User: What surface does the binder cover on this target, the protein component of bacterial ribonuclease P?

Target: MRFITSTREFQSIYQNYTKFSGNLFIYLIENNSSEEEFAVGIVTSKKVGKAVRRNKIKRRVKSFFRENRAQISAKGKMIIIAKPAAADADWQEIKKELHDFLEKIKTK

Starting minibinder: HHHDDEDDDEDEDEEDSLEERLQQAFEAFIDGLLDIAYDIAEEAKKAGMDEEEEEELFDALIDEFVKLANQFLEIMEALIEQQ

Predicted complex (target, then binder):
Amino acid sequence: MRFITSTREFQSIYQNYTKFSGNLFIYLIENNSSEEEFAVGIVTSKKVGKAVRRNKIKRRVKSFFRENRAQISAKGKMIIIAKPAAADADWQEIKKELHDFLEKIKTK
Amino acid sequence: HHHDDEDDDEDEDEEDSLEERLQQAFEAFIDGLLDIAYDIAEEAKKAGMDEEEEEELFDALIDEFVKLANQFLEIMEALIEQQ
């Protein structure tokens, strides 16, 4: 499991994706990815708040994926976009949505 | 007070590569597109659009803004390739 930082990887996802909408986040999953590892990029908007708050949300999402990496069976690339509601969400709400999303994308 | 001598040695951060500068511009562009999408969704809510209609509108707005992001990325790649 790794985090996406390069514009080339963001581009490959933006060119061909399937979108899922949650209450706090939007998820863009790359179609037909050749990536053998779970790779995730995190994007925020100014509507989430000032840079400090946006960085806090990024840190929380990264912490979630680090803590749960052993339970992630998915492969490929995706982008997670923070909605403005994520700024008002507590840590438990963020974890619950991300857990629910990971269950949704499992092969079951 | 000797801080002044060390500041002169740290002025090199202005030498970001073309690719790094374009990546920063892309991130700013995406941030602006998302702001517009959220603004439009908020105005639709104020105009009385229900939750299902607002969700459909926002999904469509994200699809359109991703198309714009892809156009920006095509321009970036062309510029980097000319290096």

Expert: Its two helices cover the target's first helix, including Tyr14, neighbouring strands, and a basic patch around Lys46, Lys47 and Lys83. All structures and binding effects here come from prediction, not laboratory measurement.

User: If the binder takes p.Gln23Leu, p.Asp31Ser and p.Tyr38Trp, does predicted binding suffer?

Expert: No, it holds steady, so the starting design remains the parent. Leu23 trades a hydrogen bond for contact with target Phe10, Ser31 gives up a salt bridge to target Lys46, and Trp38 reaches target Ile26. Gains and losses may cancel.

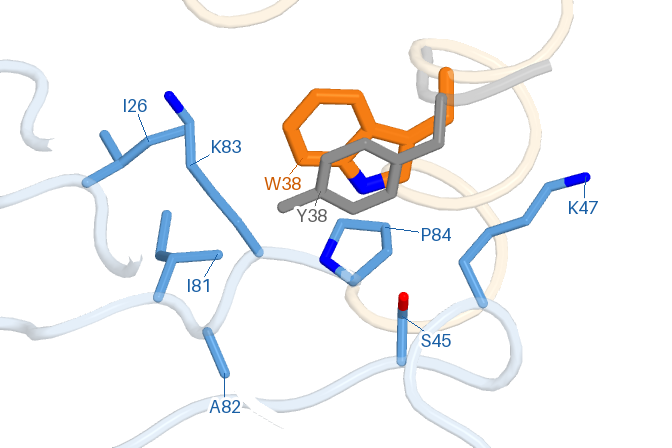
Swap p.Tyr38Trp near target Ile26, Lys47 and Lys83, with the old side chain gray, the new orange and the target blue. Each close-up shows one of several predicted models, with close polar atoms joined by dashes; the text follows the consensus of the predictions, so the two can differ.

User: Judge the p.Tyr38Leu, p.Leu73Val variant: does predicted binding drop?

Expert: Yes, it drops, and the parent stays. No reliable bound arrangement emerges. Smaller side chains might cover less of target Lys47, Lys83 and Pro84 at position 38, and of Gln11 at 73.

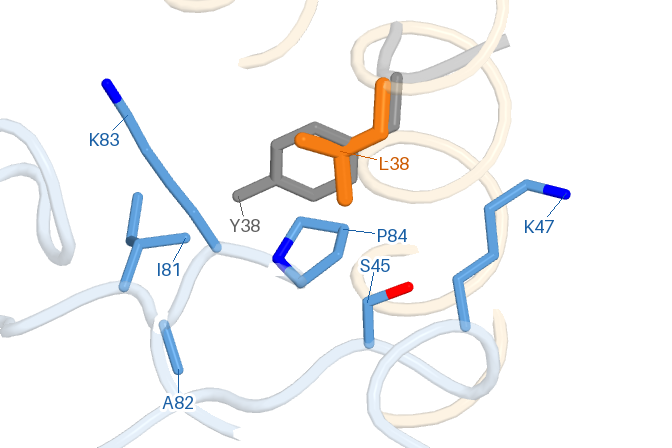
Swap p.Tyr38Leu near target Lys47, Lys83 and Pro84.

User: Claim: p.Tyr38Trp with p.Val66Ala binds better than the parent. Agree?

Expert: Agree, it is predicted to bind better and becomes the parent. Trp38 hydrogen-bonds to target Ser45 instead of Ala82's backbone, while Ala66 keeps target Tyr17 but releases Tyr14. Either swap could be responsible.

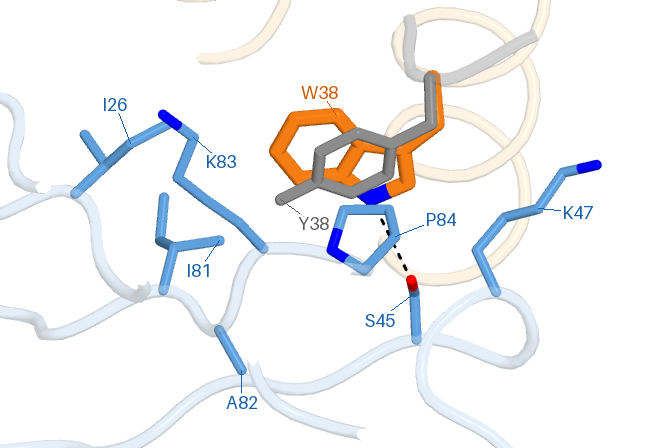
Swap p.Tyr38Trp near target Ser45, Lys47 and Pro84.

User: Are p.Asp31Glu, p.Trp38Met and p.Asp59Gln together deleterious?

Expert: Yes, severely so in the prediction, and they are discarded. The binder's placement becomes uncertain. Position 38 loses its ring, and the salt bridges to target Lys46 and Lys19 are at risk, but blame cannot be assigned.

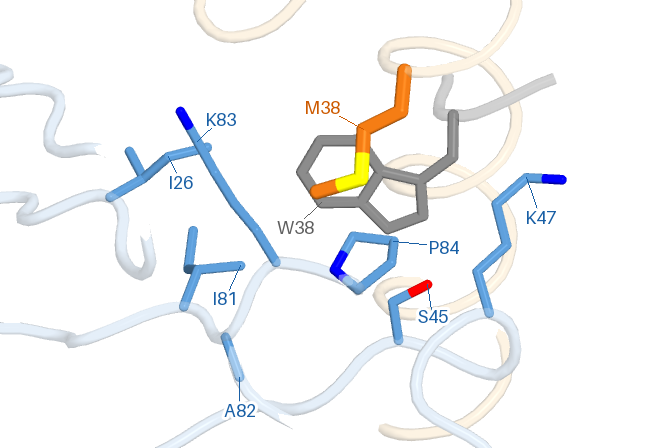
Swap p.Trp38Met near target Lys47, Lys83 and Pro84.

User: Does the binder do better with p.Asp31Ser, p.Leu73Ala and p.Glu77Asn?

Expert: Yes, predicted binding improves, making this the parent. Where Glu77 only grazed the target, Asn77 rests against Arg8 and hydrogen-bonds to Gln11. The smaller Ala73 still meets Gln11 and may let the helix settle closer. Ser31 keeps target Ser45 but loses Lys46, so that salt bridge seems dispensable.

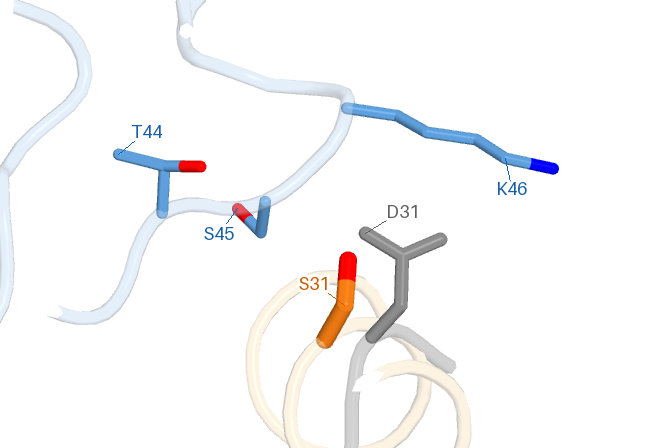
Swap p.Asp31Ser near target Ser45 and Lys46.

User: Would p.Asp35Asn with p.Asp59Ser hurt binding?

Expert: Yes, it is expected to suffer, so the parent stands. Asn35 retains the hydrogen bonds to target Ser45, Lys46 and Lys47, but Ser59 replaces the salt bridge to target Lys19 with a hydrogen bond. Removing negative charges beside lysines plausibly weakens attraction.

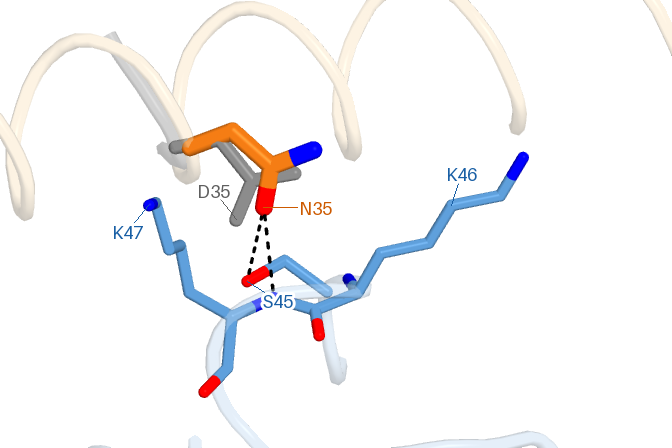
Swap p.Asp35Asn near target Ser45, Lys46 and Lys47.

User: Does binding drop with p.Ile30Thr and p.Glu81Asp?

Expert: No, it climbs in the prediction, and both carry forward. Thr30 loses isoleucine's contact with target Tyr14, Asp81 preserves the salt bridge to target Arg8, and binder Ile62 picks up target Ile26. These shifts don't clearly explain the gain.

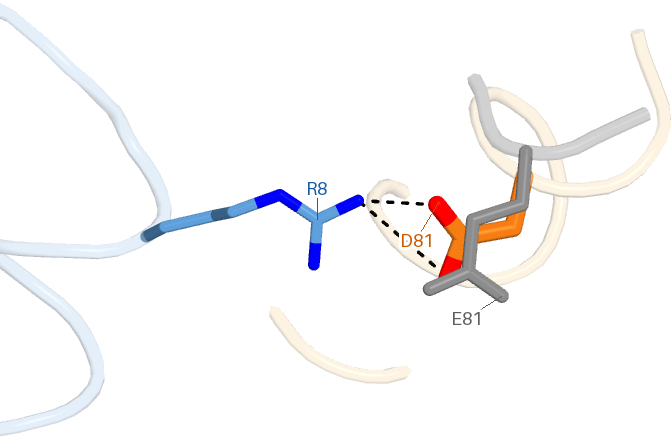
Swap p.Glu81Asp beside target Arg8.

User: Claim: p.Trp38Tyr with p.Ile80Met beats the parent. Agree?

Expert: Disagree; it is modelled as about equal and is not kept. Tyr38 exchanges contact with target Lys83 for a hydrogen bond to Ala82's backbone, and position 80 still only brushes target Arg8. Either ring seems to serve at 38.

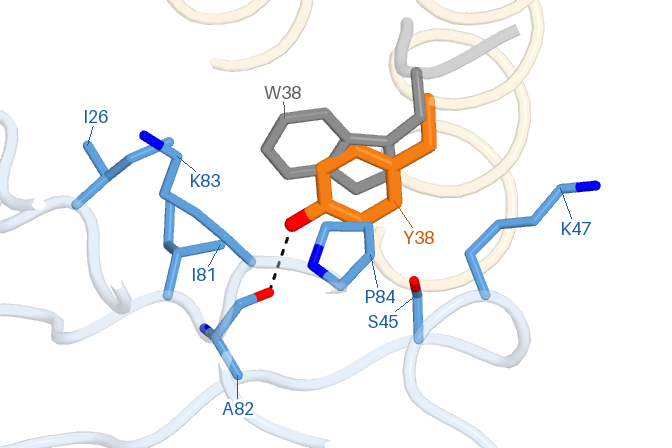
Swap p.Trp38Tyr near target Lys47, Ala82 and Lys83.

User: Is combining p.Gln23Leu, p.Gln24Arg and p.Phe26Leu deleterious?

Expert: No, it is predicted to be advantageous and becomes the parent. Leu23 trades a backbone hydrogen bond to target Thr5 for packing against Thr5, Thr7 and Phe10. Leu26 keeps Thr7 and Phe10 but leaves Tyr14, and Arg24 makes no lasting contact. The leucines may form a snug hydrophobic cluster around Phe10.

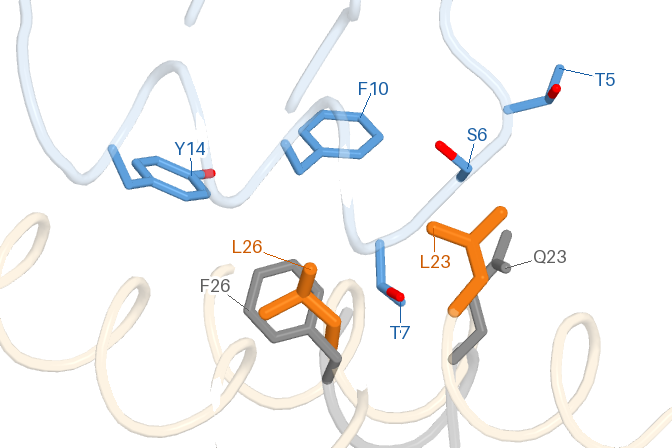
Swaps p.Gln23Leu and p.Phe26Leu near target Thr5, Thr7 and Phe10.

User: Is binding better with p.Ala41Leu and p.Asn70Ala?

Expert: Yes, the computed binding is better, and this is the new parent. Ala70 loses a hydrogen bond to target Gln11 but stays against Tyr14 and Gln15, while binder Trp38 regains its bond to target Ser45. Leu41 has no stable target contact. Both new residues favor helices, which might help.

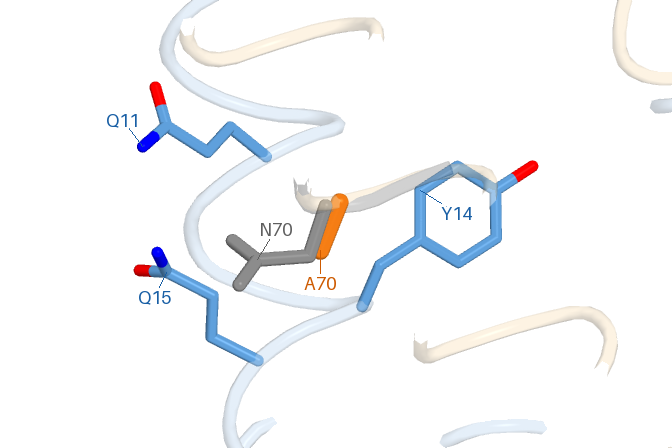
Swap p.Asn70Ala near target Gln11, Tyr14 and Gln15.

User: Would binding suffer with p.Leu23Met and p.Leu34Phe?

Expert: Yes, predicted binding suffers, so neither stays. Met23 keeps leucine's partners and adds target Ser6. Phe34 shifts from target Ser45 toward Val43, and binder Phe65 loses target Tyr14 and Ile81, suggesting the new ring crowds the interface.

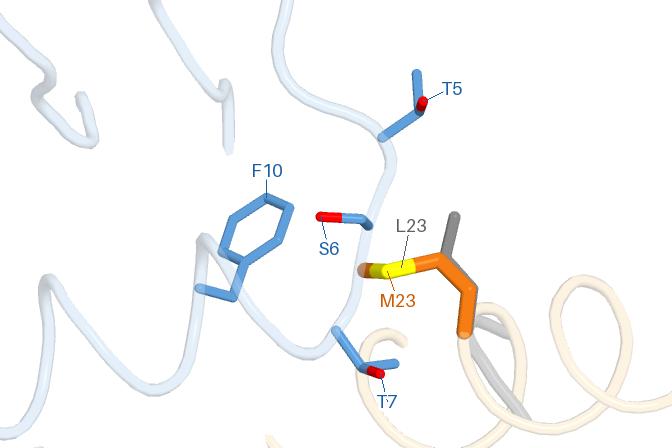
Swap p.Leu23Met near target Thr5, Ser6 and Phe10.

User: Judge p.Leu34Ile with p.Trp38Glu: does binding drop?

Expert: Yes, predicted binding plunges, and the parent stays. Ile34 keeps target Ile81 but loses Ser45, and Glu38 hardly reaches target Lys47, Lys83 or Pro84. A negative charge apparently cannot replace a broad side chain lying along the lysines' nonpolar stems, though Ile34 may share the blame.

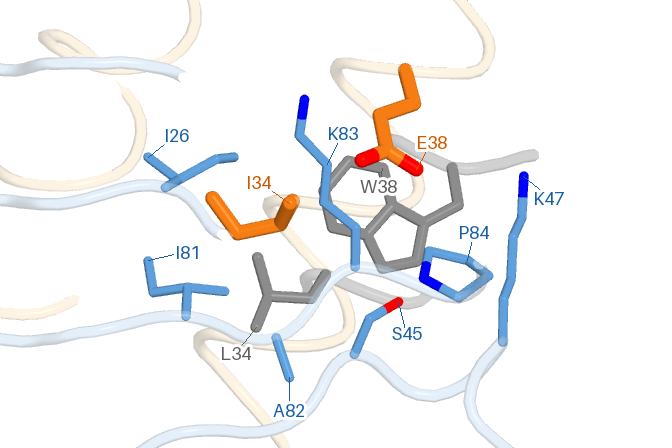
Swaps p.Trp38Glu and p.Leu34Ile near target Ser45, Lys47, Ile81 and Lys83.

User: Claim: p.Asp4Glu with p.Ala69Val improves on the parent. Agree?

Expert: Disagree; predictions put them level, leaving the parent unchanged. Position 4 lies in a loop with no persistent target contact. Val69 meets target Tyr14 as alanine does, though binder Leu26 loses target Phe10.

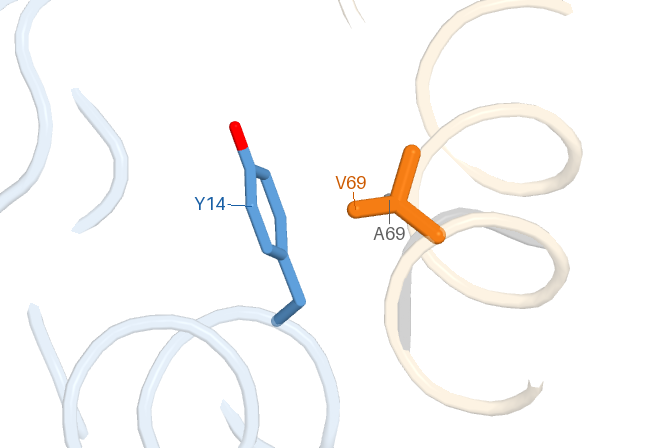
Swap p.Ala69Val beside target Tyr14.

User: Is p.Asp4Asn with p.Ala69Ser deleterious?

Expert: No, it is computed to be neutral, and is not adopted. Asn4 stays clear of the target and Ser69 still touches target Tyr14, so position 69 seems to accept small residues, polar or not.

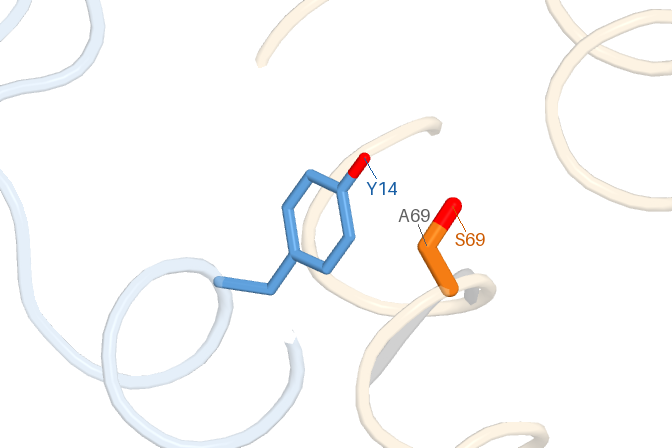
Swap p.Ala69Ser beside target Tyr14.

User: Do p.Asp4Glu, p.Leu22Thr and p.Trp38Met improve binding?

Expert: No, it is modelled as about the same, so the parent remains. Glu4 stays uninvolved, and position 22 still just skims target Thr7. Met38 loses target Lys47 and the Ser45 hydrogen bond but covers Ser45, Lys83 and Pro84, while binder Glu55 gains a salt bridge to Lys83. A ring appears optional here.

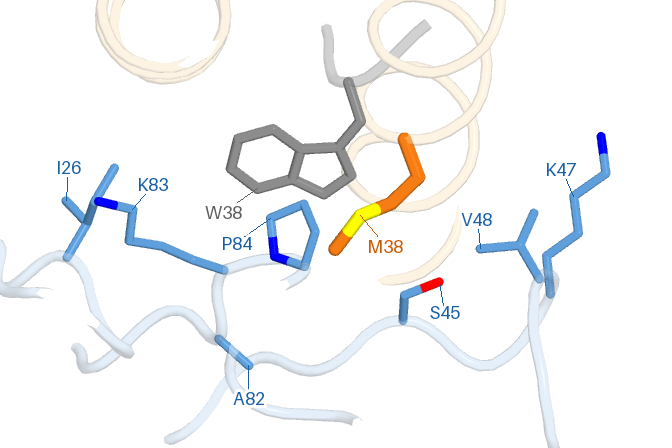
Swap p.Trp38Met near target Ser45, Lys83 and Pro84.

User: If p.Leu34Lys and p.Ala73Tyr are made, does binding suffer?

Expert: Yes, heavily in the prediction, and both are dropped. Lys34 keeps leucine's partners but puts a charge beside hydrophobic target Ile81. Tyr73 spreads from target Gln11 onto Thr7, Phe10 and Tyr14, seemingly displacing binder Leu26 and Thr30, the latter touching Tyr14 in this parent.

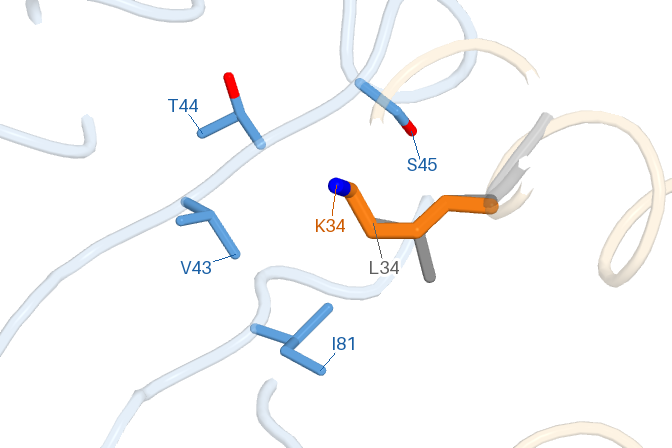
Swap p.Leu34Lys near target Ser45 and Ile81.

User: Does binding drop in the p.Asp4Gln, p.Ala66Trp variant?

Expert: Yes, predicted binding falls steeply, so the parent holds. Trp66 extends beyond target Tyr17 to Tyr14, Leu28 and Ile81, but binder Trp38, Phe58 and Ile62 each lose an interaction. With position 4 still off the interface, the bulky ring probably wedges the surfaces apart.

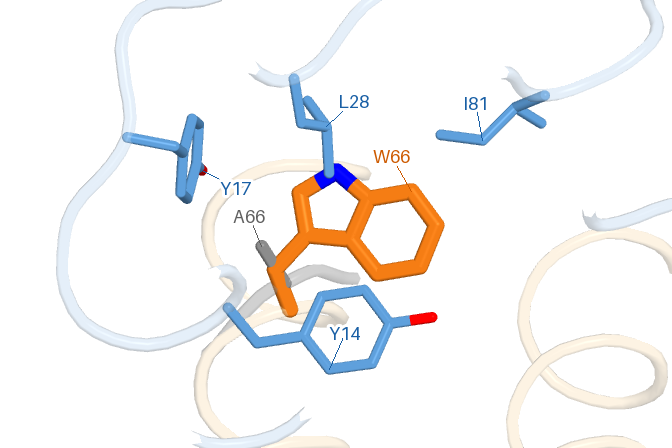
Swap p.Ala66Trp near target Tyr14, Tyr17, Leu28 and Ile81.

User: Claim: p.Asp63Trp, p.Asn77Glu and p.Asp81Glu make a better binder. Agree?

Expert: Disagree; it is predicted to bind worse and is set aside. Trp63 forfeits the hydrogen bond to target Tyr17 and the salt bridge to Lys19. Glu77 loses its bond to target Gln11, and Glu81 disengages from Arg8. Any of these polar losses could matter.

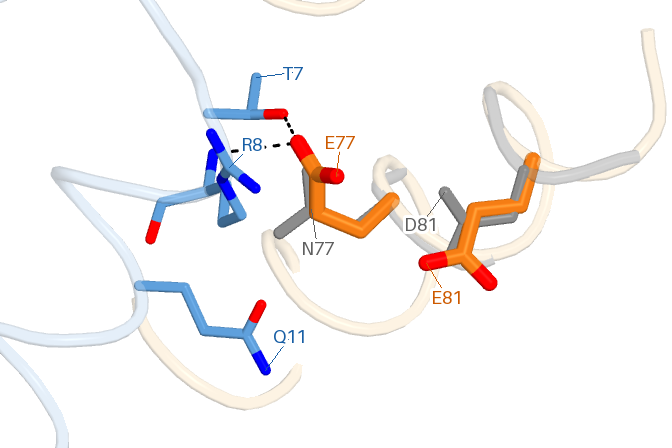
Swaps p.Asn77Glu and p.Asp81Glu near target Thr7, Arg8 and Gln11.

User: Is p.Leu26Ile with p.Asn77Trp deleterious?

Expert: Yes, strongly so in the prediction, and the parent stays. Trp77 lies against target Thr7 and Arg8 but loses asparagine's hydrogen bonds to them and Gln11. Ile26 and binder Leu23 both lose target Phe10, so the hydrophobic cluster seems to loosen too.

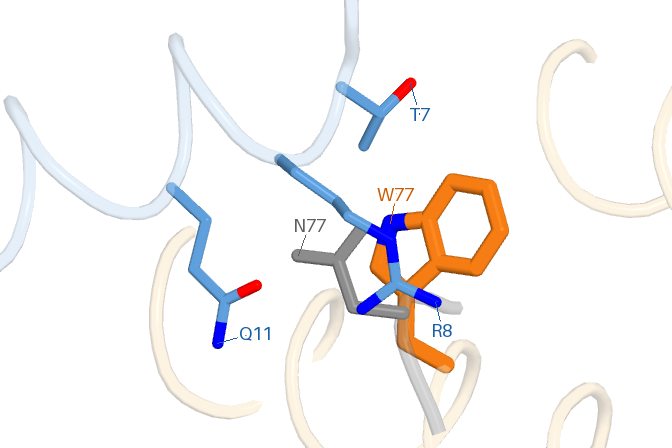
Swap p.Asn77Trp near target Thr7, Arg8 and Gln11.

User: Which design comes out best?

Expert: The parent formed by adding p.Ala41Leu and p.Asn70Ala. It is predicted to bind far better than the start, with a confidently modelled interface.

Final design: HHHDDEDDDEDEDEEDSLEERLLRALEAFTSGLLDIAWDILEEAKKAGMDEEEEEELFDALIDEFAKLAAQFAEIMNALIDQQ

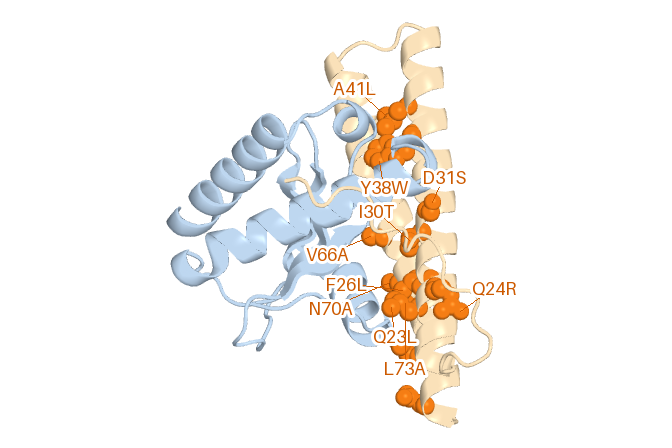
The final complex, target pale blue and binder pale orange, with side chains changed from the start as orange spheres.

User: What does this target want from a binder?

Expert: Swaps came in groups, so single-position preferences are inferences. On the binder's first helix, predictions favor leucines at 23 and 26 against target Phe10, leucine at 34 against target Ile81, and a large uncharged residue at 38 (tryptophan, tyrosine or methionine) beside target Pro84.

On the second helix, they favor small residues at 66, 69, 70 and 73, facing target Tyr17, Tyr14 and Gln11. Binder Phe58, Ile62 and Phe65 supply hydrophobic contact, though no variant changes them.

Around this core, they favor binder Asp35 and Asp39 near target Lys47, Asp59 and Asp63 near target Lys19, Asp81 at target Arg8, and Asn77 hydrogen-bonding to target Thr7, Arg8 and Gln11.

They disfavor large rings at binder positions 34, 63, 66, 73 and 77, charge at 34 or 38, and stripping the aspartates that face the target's Lys19 and Lys47.